# Design review: a nanobody against an FeS cluster biogenesis domain-containing protein

The starting design is a 123-residue nanobody that sits against a helix, two loops and the adjoining strands of its target, an FeS cluster biogenesis domain-containing protein.

Target sequence: MELHISSLAKERLKKSLGDQPGYFKLFYDTEGCGCNGIIVILIVDQPEQFDVEIDSNLFPFLVDPKQQHNLDESMKLDAEENYPAYKLSSDSNSFGSNIRVRDIRGSKTTTDESSSCLLS

Starting design: EVQLVESGGGVVQPGRSLRLSCAASGFSLSHNLMHWVRQAPGKGLEWIGNIWGDGDIDYNPSLKSLVTISRDDSTNTLYLQMNSLRAEDTAIYYCARSLGYVPSSYVFFFDYWGKGTLVTVSS

The two are predicted to dock like this:
């Protein structure tokens, strides 16, 4: 499984990392705000026990193997030019066009992450 | 299995140049974030720079004028060129791989390290 990250997406992801260490994870989120599942890019402090690596042209991303079969073997991650959103696609499929980064490093989400779902 | 083997260290005179190598096996340098780090005697680890899978390079600003990182994908080998060496550049030099992003102040976050190669700069 491979992920090609565009130059704009790379720069945006680096900015989201800031000056703290972190890992990127592709996560199919089916909980929370009551929306049907959406893909988000998580920034996490460390891999979870069963996370697997996705090769990319930059460095590996993480994915839960239980969610891996919903993705294609070769995918692209692009960034929107005028909005902090990403698009994940393959030659045959689109997996989302308003994908956001959710930085959860050092945070136990206590309450105020009750932000509304974004429509995709 | 993942292996990183540094080489090219030794004793050099001040003002000379030296090129270090890091032979990687078990993974592709073109798909990973790689780093050079050094440790001078009695001091902590110092990040020198990194190279992304696509070949983009970031340097420690204080070392940027003295070092050049490069990579040969056909031999899966990472290089560190050091110029105008001074006694303060005496250190063990390591190459390392990180699974995630690691800013310059977090060198302990690497998942694989080489054995290191000693560079001694003395007259």
């Amino acid at each position: 499984m491979e992920l090609h990250i565009s130059s704009l997406a790379k720069e945006r992801l680096k900015k989201s990392l800031g000056d703290q260490p972190g890992y990127f994870k592709l996560f199919y989120d089916t909980e929370g705000c009551g929306c049907n599942g959406i893909i988000v890019i998580l920034i996490v402090d460390q891999p979870e026990q069963f996370d697997v690596e996705i090769d990319s042209n930059l460095f590996p991303f993480l994915v839960d193997p239980k969610q891996q079969h919903n993705l294609d073997e070769s995918m692209k991650l692009d960034a929107e030019e005028n909005y902090p959103a990403y698009k994940l696609s393959s030659d045959s499929n689109s997996f989302g066009s308003n994908i956001r980064v959710r930085d959860i490093r050092g945070s136990k989400t206590t309450t105020d992450e009750s932000s509304s779902c974004l429509l995709s | 299995e993942v292996q990183l083997v540094e080489s090219g260290g030794g004793v050099v005179q001040p003002g000379r140049s030296l090129r270090l190598s890091c032979a990687a096996s078990g993974f592709s340098l073109s798909h990973n974030l790689m780093h050079w780090v050094r440790q001078a005697p009695g001091k902590g680890l110092e990040w020198i720079g990194n190279i992304w899978g696509d070949g983009d390079i970031d340097y420690n600003p204080s070392l940027k004028s003295l070092v050049t990182i490069s990579r040969d994908d056909s031999t899966n080998t990472l290089y560190l060129q050091m110029n105008s060496l001074r006694a303060e550049d005496t250190a063990i030099y390591y190459c390392a791989r990180s699974l995630g992003y690691v800013p310059s102040s977090y060198v302990f976050f690497f998942d694989y390290w080489g054995k290191g190669t000693l560079v001694t700069v003395s007259s």

All structures here are computed, so every binding effect is a prediction rather than a measurement. Numbering is sequential along each chain and follows no antibody scheme.

In CDR2, W52 rests on target K14 and F59, while G53 and D54 form backbone hydrogen bonds with target L58 and N57. Binder D54 and D56 make salt bridges to target K10, and binder D58 to target K14. CDR3 covers the target loop around P21, with Y101 bonded backbone to backbone with target G22. From CDR1, L33 leans on target F59.

Each variant is compared with the reference, the best design up to that point.

## H31R, L33Y, F109S and D111Q

Bearing these substitutions, the binder is predicted to bind far less strongly. It has no reliable pose, so only the old contacts offer clues. Tyrosine may crowd target F59, and serine removes the ring that lies on target P21 and Y23.

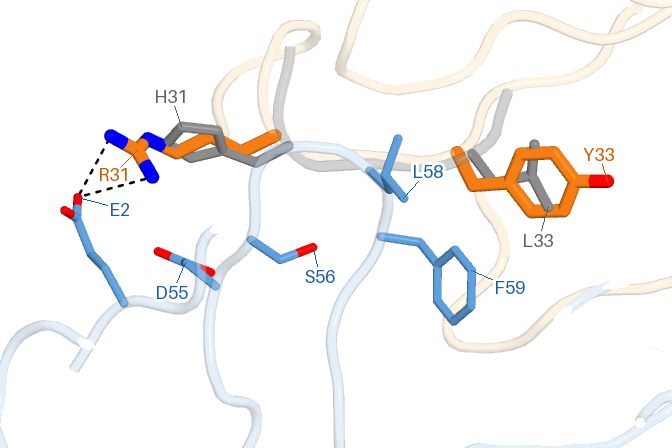
H31R and L33Y near target D55, L58 and F59, with old side chains gray, new ones orange and target residues blue. Throughout, dashed lines are the polar contacts of just the one model drawn; a bond that most other predictions lack is treated as absent in the text.

## L33I, D54Y, G100L and Y101L

The predicted consequence of these mutations is greatly weakened binding, with no dependable placement on the target. D54Y removes a charge that pairs with target K10, and G100L adds bulk near target G22 and Y23. The other two reshape side chains that touch target F59 and L17, so the cause is unresolved.

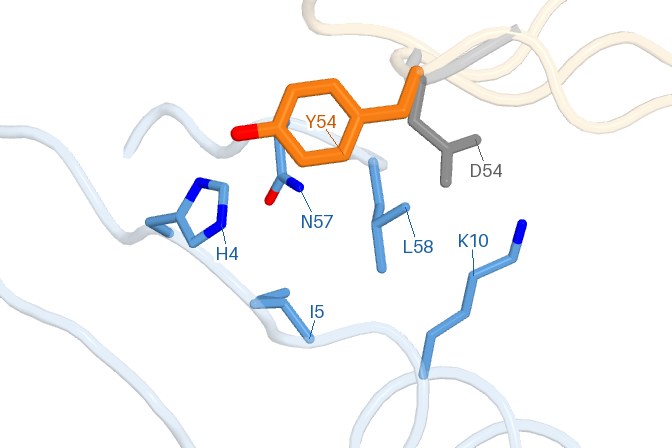
D54Y near target K10, N57 and L58, with the variant laid onto the reference pose.

## N32V and P103V

In the models, the N32V, P103V variant looks like a far worse binder than the reference, and its pose is uncertain. Binder N32 only grazes the target, whereas P103 lies along target D19, Q20 and P21. Losing proline may loosen CDR3, although a valine in CDR1 could also be responsible.

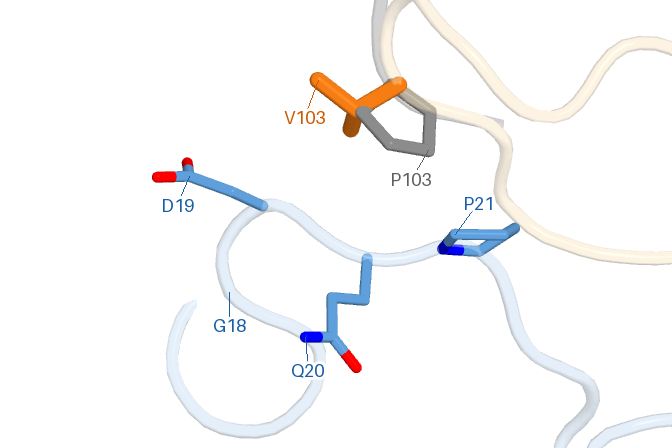
P103V beside target G18, D19, Q20 and P21.

## N32L and G100H

The variant with N32L and G100H behaves computationally as a severely compromised binder, with no convincing pose. Both original residues sit at the fringe of target F59. Their light contact need not mean spare room, and glycine may also permit a backbone shape that histidine resists.

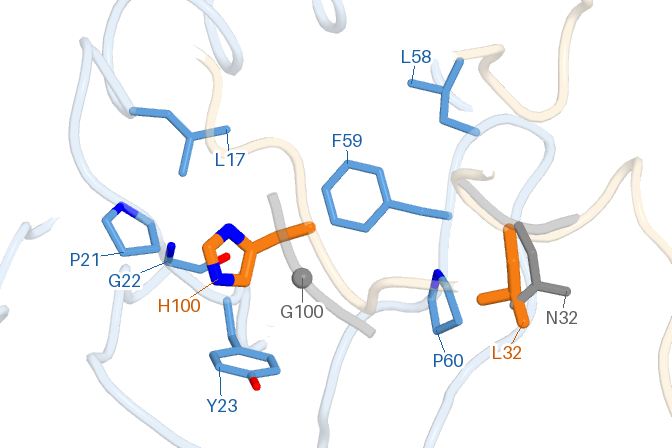
G100H and N32L near target G22, Y23 and F59, with the variant laid onto the reference pose.

## F109L and D111Q

Bearing F109L and D111Q, the binder is predicted to bind more strongly, and this variant becomes the reference. Leucine keeps the contact with target P21 but gives up target Y23, which now hydrogen-bonds to binder Q111. The original aspartate has no steady partner.

Elsewhere, binder H31 gains a hydrogen bond to target D55 and binder W52 reaches target L58, while binder L99 draws away from target Y23, E53 and P60. The new contacts may outweigh the lost packing, but neither mutation can take sole credit.

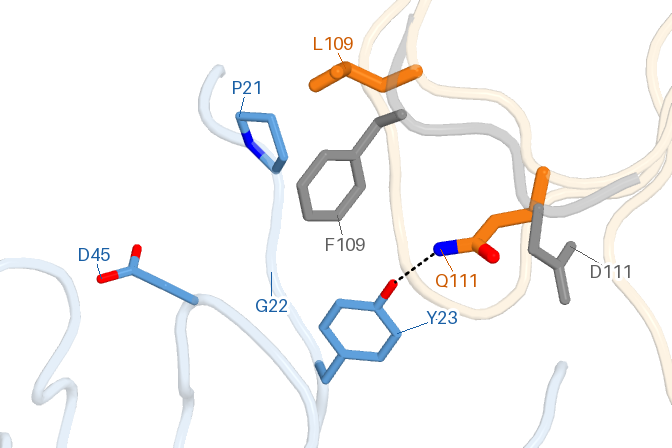
F109L and D111Q beside target P21, G22 and Y23.

## H31Y and G53Y

The expected consequence of H31Y and G53Y is sharply weakened binding, and the complex cannot be modeled with confidence. In the reference, H31 bonds to target D55 and G53 to the backbone of target L58. A large ring at 53 plausibly keeps the backbones apart.

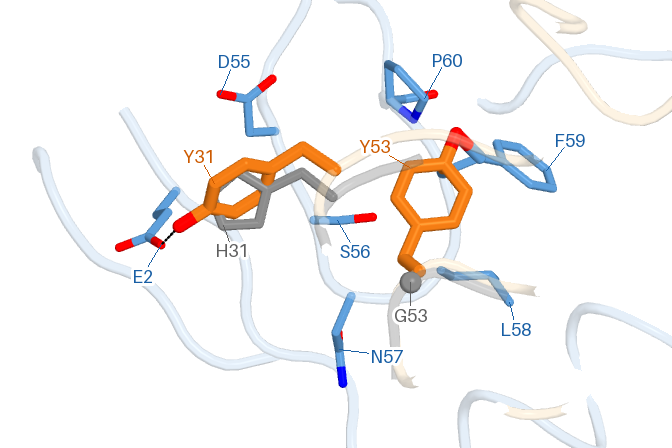
G53Y and H31Y near target D55, N57, L58 and F59.

## W52E and Y101F

The W52E, Y101F variant looks like a worse binder than the reference in the predictions. Glutamate forms salt bridges with target K10 and K14 and still touches target L58, but loses the tryptophan's contact with target F59. Binder F101 retains the tyrosine's contacts and adds target D19 and Q20. This suggests that extra charge pairs are a poor exchange for a broad aromatic surface.

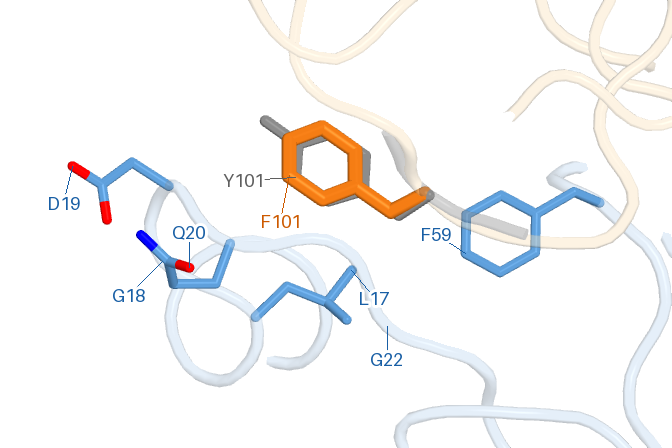
Y101F among target L17, D19, Q20, G22 and F59.

## L33M and Y101F

The variant with L33M and Y101F behaves in the models as an improved binder, and both mutations carry forward. Methionine touches target F59 as leucine does, perhaps fitting better because it is unbranched and flexible. Binder F101 keeps target L17, F59 and the G22 backbone bond, and adds target Q20. Binder D56 also no longer sits near the like charge of target E11. Since Y101F is tolerated here, W52E is the likelier liability in the preceding variant.

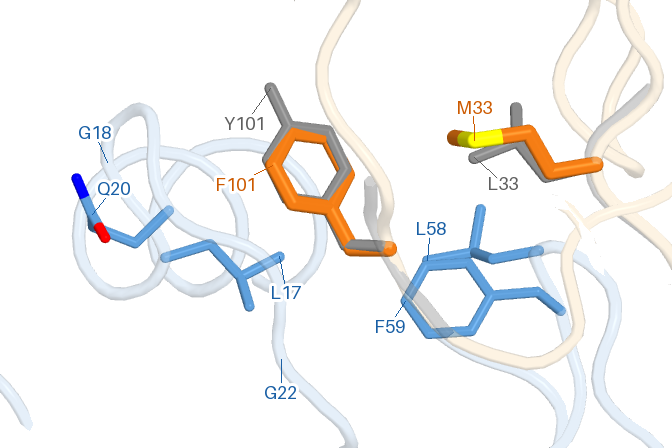
Y101F and L33M near target L17, Q20, G22 and F59.

## G53L and L99S

Bearing G53L and L99S, the binder is expected to bind far less strongly, and no trustworthy pose emerges. Leucine may obstruct the backbone pairing with target L58, while serine removes a nonpolar side chain that touches target Y23 in the current reference.

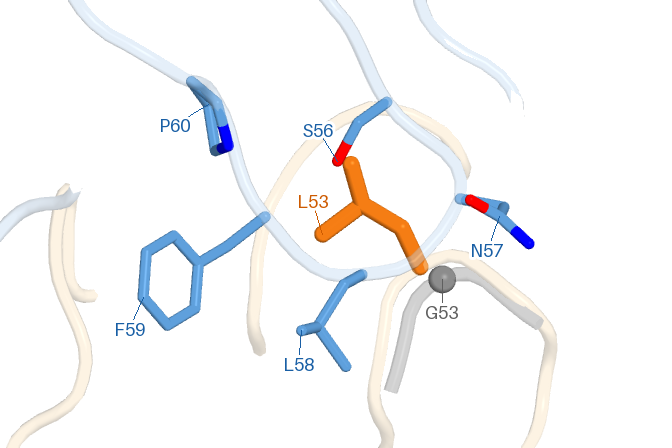
G53L beside target S56, N57, L58 and F59.

## M33K, F101L, P103V and L109W

The computed consequence of these mutations is much weaker binding, without a well-defined pose. All four alter packing residues. Lysine brings a charge toward target F59, leucine removes the ring beside target L17, and valine and tryptophan reshape the surface facing target P21. Any of them could contribute.

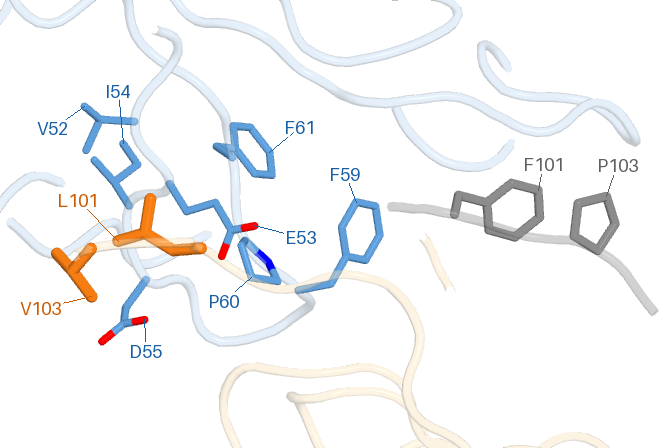
F101L and P103V with the variant laid onto the reference pose, showing target E53, D55, F59 and P60.

## M33L and D58N

As modeled, the M33L, D58N variant looks like a worse binder than the reference. Leucine only brushes target L58 and F59, and asparagine loses the salt bridge to target K14. Binder W52 also slips off target K10. New salt bridges, from binder D56 to target K14 and binder R97 to target E53, apparently do not compensate.

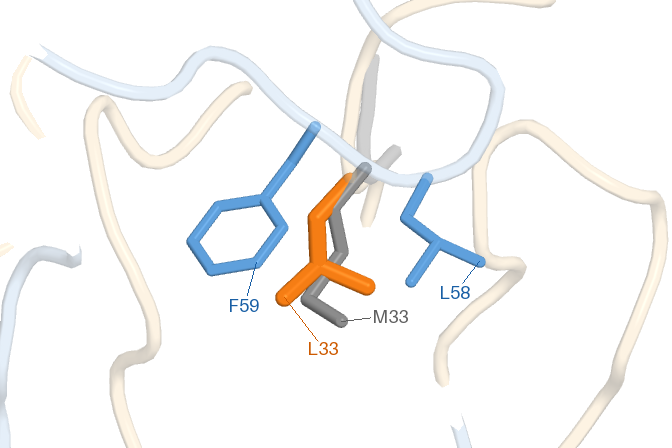
M33L beside target L58 and F59.

## S30R and F101M

The variant with S30R and F101M behaves as a compromised binder in the predictions. Binder position 30 stays marginal, skimming target S56 and N57. Methionine keeps target L17, F59 and the G22 bond, but trades target Q20 for K14. The salt bridge from binder D58 to that lysine disappears, as does the packing of binder D54 on target K10, though binder R97 pairs with target E53. A flat ring may fill this site better than a flexible chain.

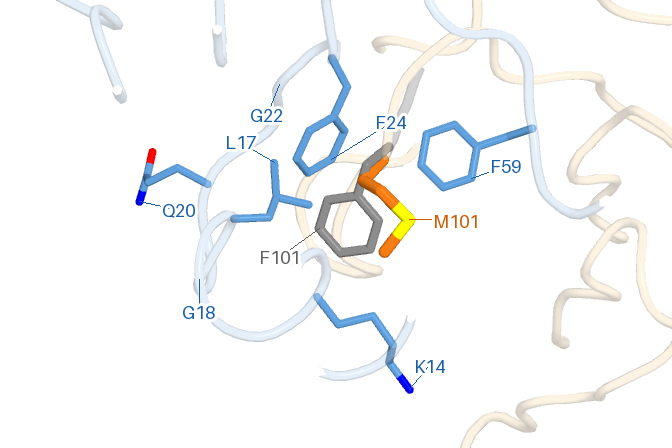
F101M among target K14, L17, Q20, G22 and F59.

## H31R and D56S

Bearing H31R and D56S, the binder is predicted to bind far less strongly. Arginine stays against target D55 and adds salt bridges to it and to target E2. Serine replaces the aspartate's packing and salt bridge at target K10 with a hydrogen bond. The lost charge may matter, but the contacts do not explain so large a drop.

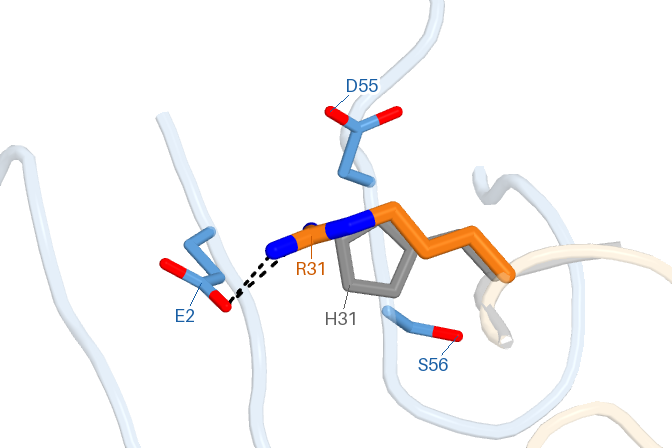
H31R near target E2, D55 and S56.

## F101Y, S104P, L109I and F110I

The predicted consequence of these mutations is strengthened binding, and all four enter the reference. Tyrosine keeps the same partners as phenylalanine, and I109 stays on target P21. Binder positions 104 and 110 have no steady target contact before or after, and binder D56 is again close to target E11. The contacts do not account for the gain. Proline and the β-branched isoleucines might help CDR3 hold its bound shape.

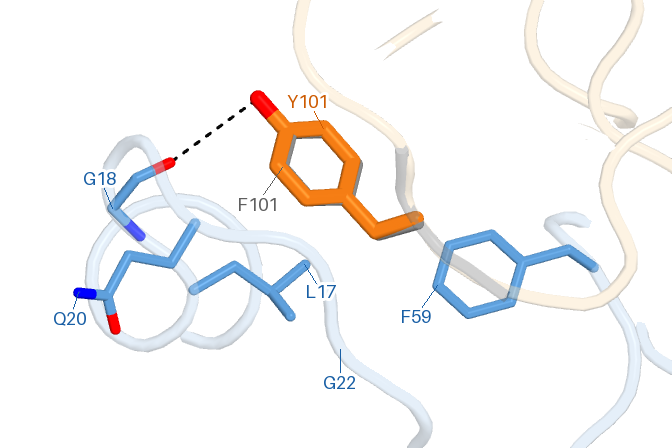
F101Y among target L17, Q20, G22 and F59.

## W52I and G53T

The W52I, G53T variant looks like a far worse binder than the reference when modeled. Tryptophan spans target K10, K14, L58 and F59, whereas isoleucine scarcely reaches L58. Threonine hydrogen-bonds to the backbone of target S56, N57 and L58, but the backbone-to-backbone bonds of binder positions 53 and 54 are lost, along with some neighboring packing. The new bonds seem unable to replace that close fit.

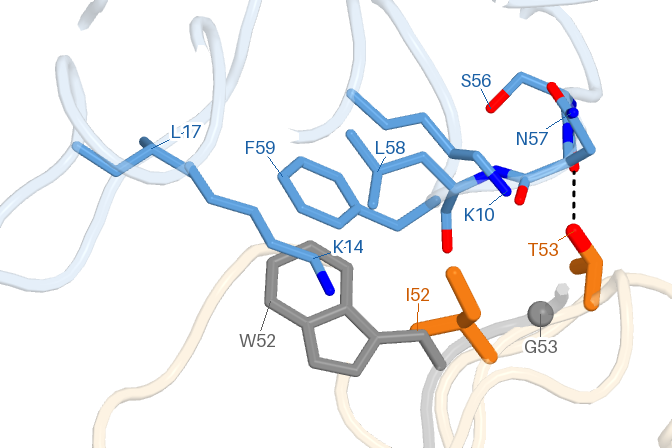
W52I and G53T near target K10, K14, N57, L58 and F59.

## The best design and what the target wants

The best design is the F101Y, S104P, L109I, F110I variant, which has a confidently modeled interface and is predicted to bind far better than the start. Its net mutations are L33M, S104P, F109I, F110I and D111Q.

Final design: EVQLVESGGGVVQPGRSLRLSCAASGFSLSHNMMHWVRQAPGKGLEWIGNIWGDGDIDYNPSLKSLVTISRDDSTNTLYLQMNSLRAEDTAIYYCARSLGYVPPSYVFIIQYWGKGTLVTVSS

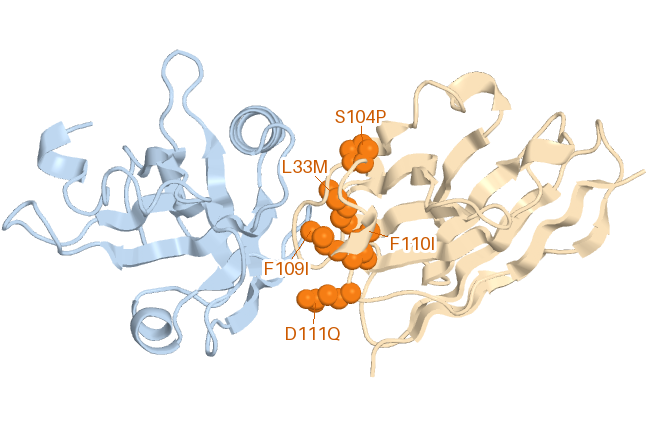
The whole final complex, with the target pale blue, the binder pale orange and side chains that differ from the start as orange spheres.

No mutation is tested alone, so the preferences at each position are inferences. In CDR2, the predictions favor tryptophan at 52 across target K10, K14, L58 and F59, glycine at 53 for backbone pairing, and aspartates at 54, 56 and 58 facing the two lysines. In CDR1, they favor a flexible, nonpolar methionine at 33 against target F59. In CDR3, they favor tyrosine or phenylalanine at 101 beside target L17 and F59, with P103, Y106 and a medium aliphatic residue at 109 around target P21.

They disfavor variants that enlarge binder G53 or G100, make N32 hydrophobic, replace P103, remove the rings at 52 or 101, or neutralize the CDR2 aspartates. Extra salt bridges appear in several variants predicted to bind more weakly, so the models favor preserving the aromatic packing, backbone pairing and existing lysine contacts over adding new charge pairs.